Mutating a minibinder against a phage repressor

The target was a phage repressor, with this sequence: MSKASFVASLLTQGQMIEKYKEAGNSMLPILKSNQPVTLEPVTDESDLKINDIVFCKVKGNYYTHLISGVRNKNGHTEYQISNNHKYVNGWIKKKNIFGRVVKIW

The starting minibinder was: MSKEKKLLEEVAKRAKEILDNKDKLSEEEKEKKLEEIFDFIESQGELGKKVFNKLVSEFVKNGYEGKEDNPEVFLMEYLLQDVFGMKFVKKKQ

Structure prediction before any mutation:
Amino acid sequence: MSKASFVASLLTQGQMIEKYKEAGNSMLPILKSNQPVTLEPVTDESDLKINDIVFCKVKGNYYTHLISGVRNKNGHTEYQISNNHKYVNGWIKKKNIFGRVVKIW
Amino acid sequence: MSKEKKLLEEVAKRAKEILDNKDKLSEEEKEKKLEEIFDFIESQGELGKKVFNKLVSEFVKNGYEGKEDNPEVFLMEYLLQDVFGMKFVKKKQ
């Protein structure tokens, strides 16, 4: 359990979170290290698109990264998650996307 | 006092230690100590899972108005808001 998993659980319950911060340079120049963002919960009704910045889990790790691809496979939509330097974290389903950045402070 | 309540009180004590020292700790040290609280909760196995779930449900259910009934939960919420700057905005629809 971690701060990130706690935040993911709050978002899953519908809690919007303002001024969430995450350390790291993987999203430069879009997000600076510890740049405050507002995370809006992602629901089944959310229409996620390429270039949305999402708070998500890929292979056990939490990221605030870009949707860089969308595919449909056997009736299931999958989302490619990448940092802002062309490194691909992987493909995930919507259930592993908890929040969408709707404001950068 | 139940084991769950005792664990929640220990979590609150650790949160209070960060709050009491917020001006003496660097941002990196504060973040590390917060992660240590969650690591501690995880180390408690199933009891830790119950405490984690209670924190989540109480954060979602009753912002400021629940503080008298759940002082340990309130202290954790206050830590995240006052020290870490997060705001928990209720979405009613």

Every structure and effect described here came from a computed model of the complex, and none was measured.

The first candidate changed the binder's isoleucine 41 to threonine, at a helix 2 position that only grazed target Met1. It underperformed the starting design in silico. Thr41 made no lasting contact with the target, so a smaller, more polar side chain may have given less support to the surface around Met1.

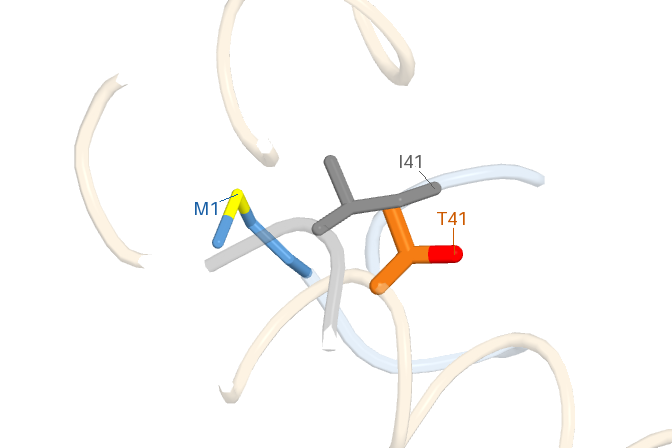
Isoleucine 41 to threonine near target Met1, with the old side chain gray, the new one orange and the target blue. The close-ups each come from a single predicted structure, whose polar contacts are dashed; the text goes by what most predictions agree on, which may be fewer bonds.

Methionine 86 to leucine altered a binder loop residue that rested against target Lys3. Computed binding went down. Leu86 lay against target Val7 and Ile17 instead, while binder Phe88 and Val89 lost their backbone hydrogen bonds to target Gln15, and Val89 also lost its bond to target Met16. The branched side chain probably pulled the loop out of alignment.

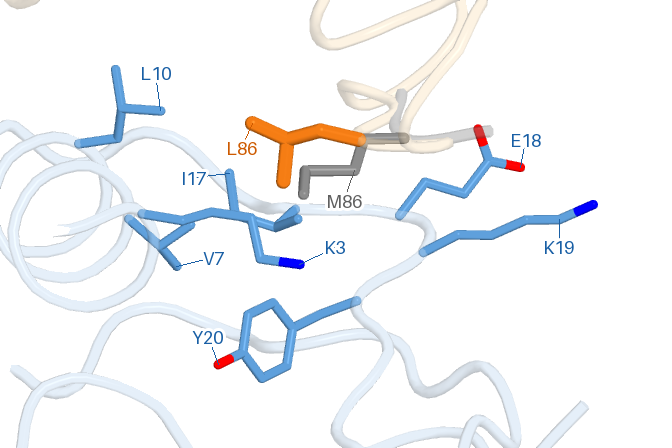
Methionine 86 to leucine, with target residues including Lys3, Val7 and Ile17.

Next came phenylalanine 38 to methionine in binder helix 2, where the ring lay across target Ser2, Lys3 and Phe6. This was predicted to be severely damaging. The binder could no longer be placed reliably on the target, suggesting that a flexible chain could not replace the broad, rigid aromatic face.

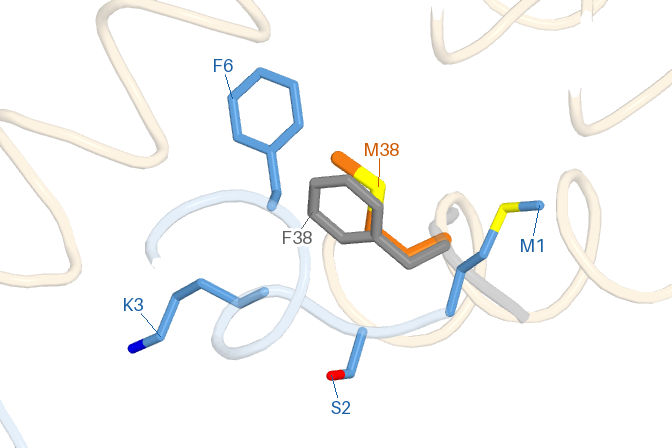
Phenylalanine 38 to methionine, overlaid on the parent pose beside target Met1, Ser2, Lys3 and Phe6.

In binder helix 3, phenylalanine 52 to tyrosine added a hydroxyl to a ring touching target Met1 and Phe6. The mutation was predicted to be neutral and was not kept. Tyr52 retained both contacts and hydrogen bonded to target Ser9 and the backbone of Ser5, but binder Lys49 left target Met1 and binder Phe88 lost its bond to target Gln15. Those losses, or the cost of taking the hydroxyl out of water, may have cancelled the gains.

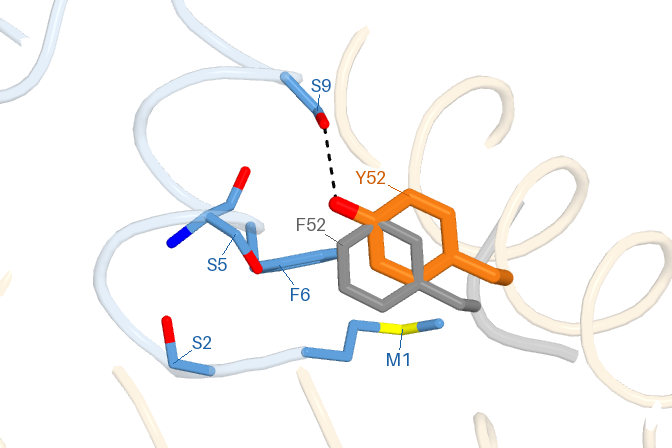
Phenylalanine 52 to tyrosine, with target Met1, Ser2, Ser5, Phe6 and Ser9.

Glutamate 31 to methionine replaced the binder residue in helix 2 that formed a salt bridge with target Lys3. Computed binding fell sharply, and no trustworthy arrangement of the complex emerged. Methionine cannot answer the lysine's positive charge, so that pairing likely helped locate the helix.

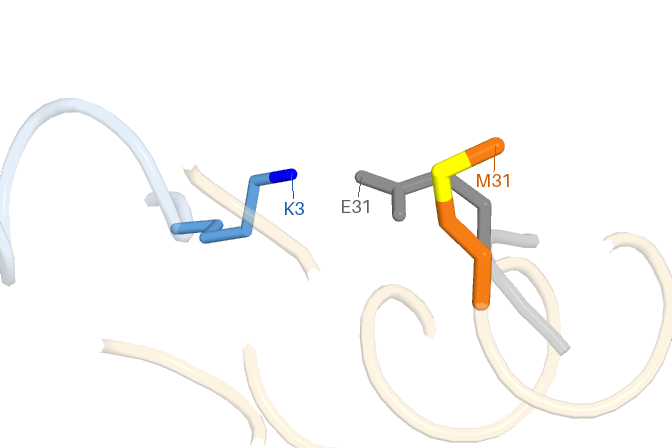
Glutamate 31 to methionine, overlaid on the parent pose beside target Lys3.

In the binder's loop, lysine 87 to tyrosine changed a residue that leaned on target Glu18 and shared a main-chain hydrogen bond with it. This candidate greatly underperformed in silico, and its position on the target was uncertain. Tyrosine can make the same backbone bond, so the likelier cause was its bulk or the loss of positive charge beside the glutamate.

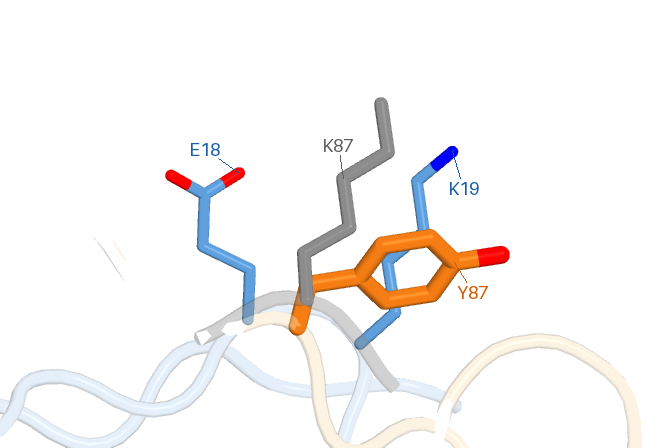
Lysine 87 to tyrosine, with target Glu18 and Lys19.

Aspartate 39 to serine involved a residue of binder helix 2 that only brushed target Met1. It was predicted to be beneficial, and this candidate became the parent sequence. Ser39 stayed just as marginal, but binder Phe38 and Ile41 now settled against target Met1, and binder Glu35 against target Ser2, although binder Phe88 lost its bond to target Gln15. Removing a charge from this acidic helix may have let it sit more snugly; the serine's own contacts did not explain the gain.

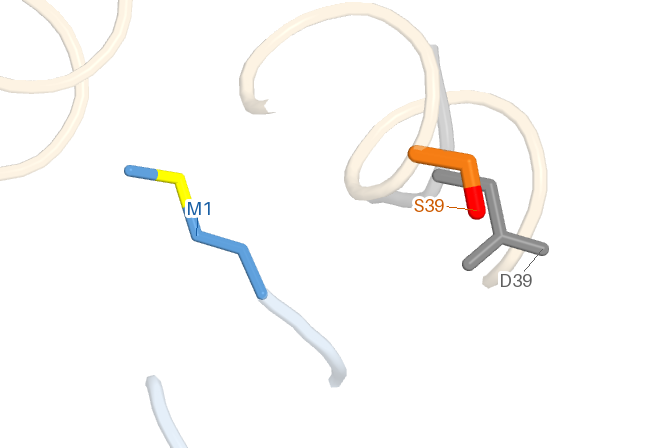
Aspartate 39 to serine, with target Met1.

Phenylalanine 38 to methionine was then tried with Ser39 in place, where the binder's ring covered target Met1 as well as Ser2, Lys3 and Phe6. It was again predicted to be strongly deleterious. The complex had no dependable geometry, so the neighboring serine apparently had not relieved the need for the ring.

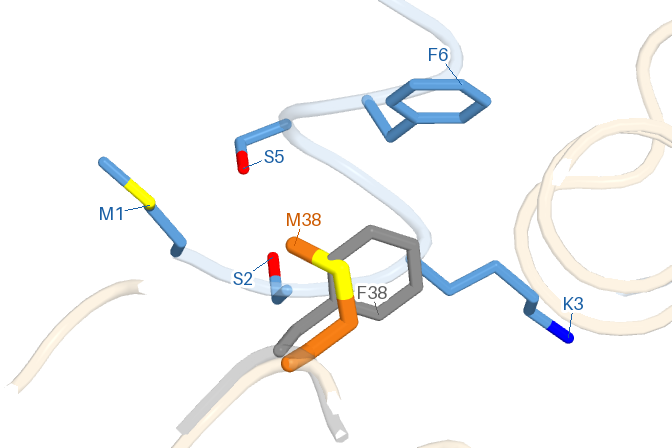
Phenylalanine 38 to methionine, overlaid on the parent pose beside target Met1, Ser2, Lys3, Ser5 and Phe6.

Valine 89 to arginine changed a binder loop residue that touched target Met16 and Glu18 and hydrogen bonded through its backbone to target Gln15 and Met16. Computed binding was essentially unchanged, and valine stayed. Arg89 preserved these interactions and added a salt bridge to Glu18, while nearby contacts were both gained and lost. A bridge open to water may barely repay the cost of ordering so long a side chain.

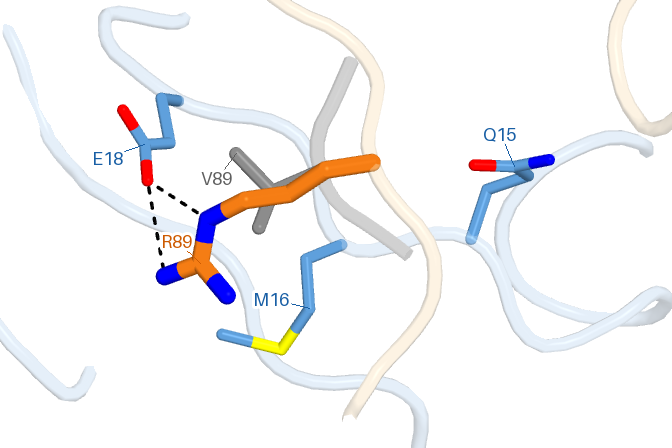
Valine 89 to arginine, with target Gln15, Met16 and Glu18.

Lysine 49 to arginine exchanged basic residues where binder helix 3 met target Met1. It was predicted to be tolerated, without an advantage, and was not carried forward. Arg49 also lay against Met1, presumably because either side chain offers a suitable aliphatic stem.

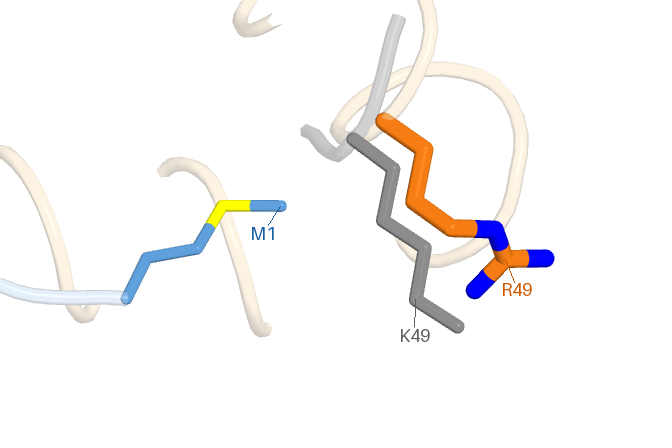
Lysine 49 to arginine, with target Met1.

In binder helix 2, glutamate 42 to isoleucine replaced a residue that flanked target Met1 and hydrogen bonded to its backbone. The mutation was predicted to diminish binding greatly, leaving no convincing placement for the binder. Isoleucine's side chain cannot hydrogen bond, which probably deprived the start of the target chain of a polar anchor.

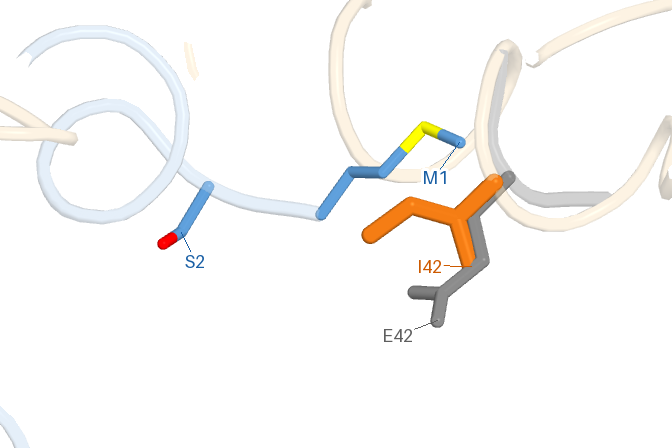
Glutamate 42 to isoleucine, overlaid on the parent pose beside target Met1 and Ser2.

Phenylalanine 88 to tyrosine modified a ring in the binder's loop that nestled against target Leu10 and Gln15. Computed binding dropped steeply. The binder shifted, Tyr88 found no stable target partner, binder Met86 left target Lys3, and the main-chain bond between binder Lys87 and target Glu18 disappeared. The site seemingly had no room or polar partner for a hydroxyl.

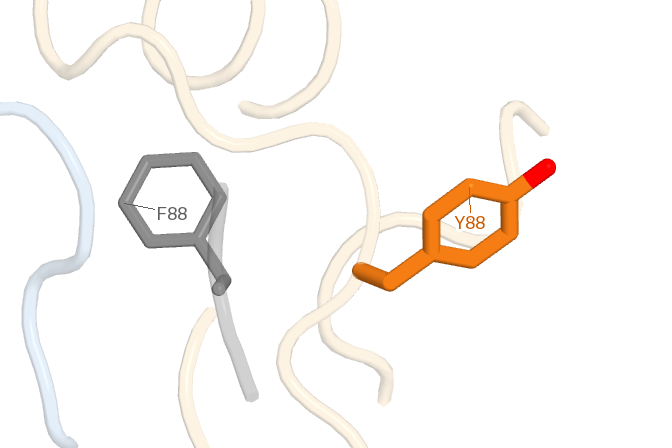
Phenylalanine 88 to tyrosine, with the parent binder overlaid on the new pose and no target residue near enough to draw.

Phenylalanine 38 to glutamine put an amide where the binder's ring spanned target Met1, Ser2, Lys3 and Phe6. The candidate underperformed by a wide margin in silico and could not be positioned with any certainty. With both polar glutamine and nonpolar methionine faring badly, the ring's size and shape probably mattered beyond simple hydrophobicity.

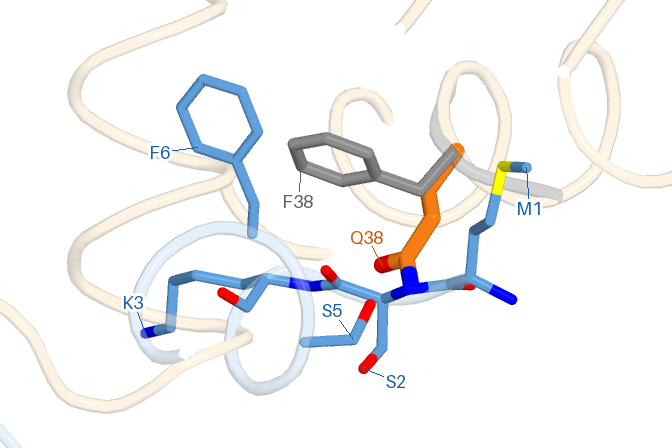
Phenylalanine 38 to glutamine, overlaid on the parent pose beside target Met1, Ser2, Lys3, Ser5 and Phe6.

In binder helix 3, phenylalanine 59 to isoleucine replaced a ring that contacted target Phe6 and Leu10. This was predicted to be advantageous, and it joined Ser39 in the parent sequence. Ile59 touched the same residues, so the contacts alone did not explain the result. A compact, branched side chain may simply have fitted between them more easily.

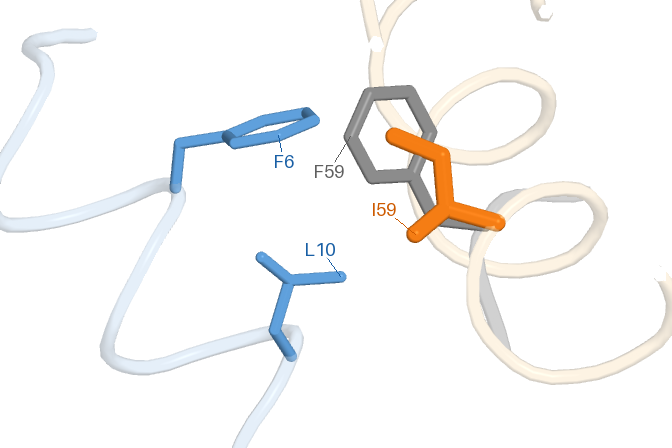
Phenylalanine 59 to isoleucine, with target Phe6 and Leu10.

Lysine 92 to isoleucine lay near the binder's C terminus, where the lysine had no persistent contact with the target. The change was predicted to be neutral and was not retained. Ile92 did not engage the target either, which probably explained the indifference.

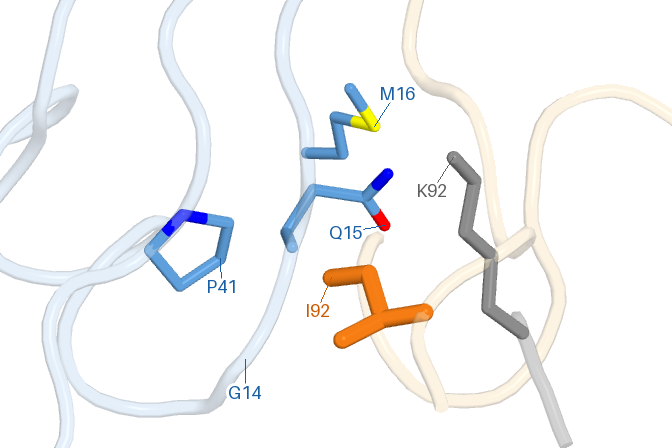
Lysine 92 to isoleucine, with target Gly14, Gln15, Met16 and Pro41.

Leucine 34 to glutamine changed a residue of binder helix 2 that ran alongside target Lys3. It was predicted to be highly damaging. Gln34 only skimmed the lysine, and a new contact between binder Ile59 and target Gln15 did not compensate. Leucine likely suited the lysine's hydrocarbon stem better than an amide did.

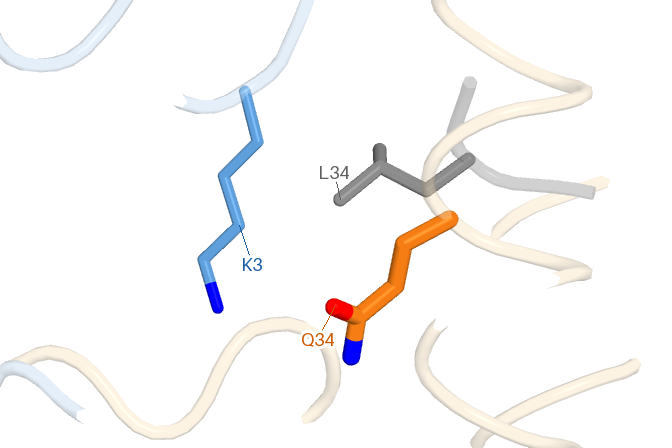
Leucine 34 to glutamine, with target Lys3.

The best design overall carried aspartate 39 to serine and phenylalanine 59 to isoleucine. It far outperformed the starting design in silico, and its interface was predicted with confidence.

Its sequence was: MSKEKKLLEEVAKRAKEILDNKDKLSEEEKEKKLEEIFSFIESQGELGKKVFNKLVSEIVKNGYEGKEDNPEVFLMEYLLQDVFGMKFVKKKQ

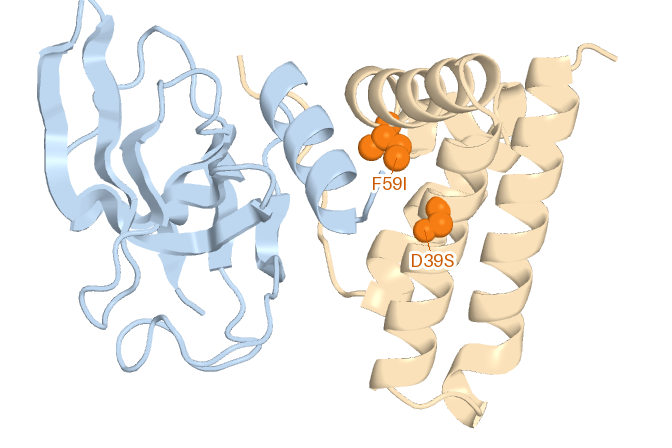
The final complex, with the target pale blue, the binder pale orange and the mutated side chains, Ser39 and Ile59, as orange spheres.

The predictions favored a binder that wrapped the target's N-terminal helix in nonpolar side chains. Binder Phe38, Phe52, Leu55, Val56, Ile59 and Leu80 surrounded target Phe6, with Val56, Ile59 and Val60 covering target Leu10. Shape seemed to count, since binder position 38 preferred its aromatic ring while position 59 did better with isoleucine. Target Lys3 was best met by both an acid and a hydrophobic neighbor, binder Glu31 and Leu34. Around target Met1, the favored binder residues were a hydrogen-bonding Glu42, a nonpolar Ile41 and serine rather than aspartate at 39.

The predictions also favored a binder loop whose backbone paired with target Met16 and Glu18, supported by an unbranched Met86, a positive Lys87 and a Phe88 ring without a hydroxyl. They argued against removing the charged anchors, giving up the ring at 38, or adding polarity at binder positions 34, 41 and 88. The substitutions tried at 49, 52, 89 and 92 were tolerated, but even those that added hydrogen bonds or a salt bridge brought no clear gain in computed binding.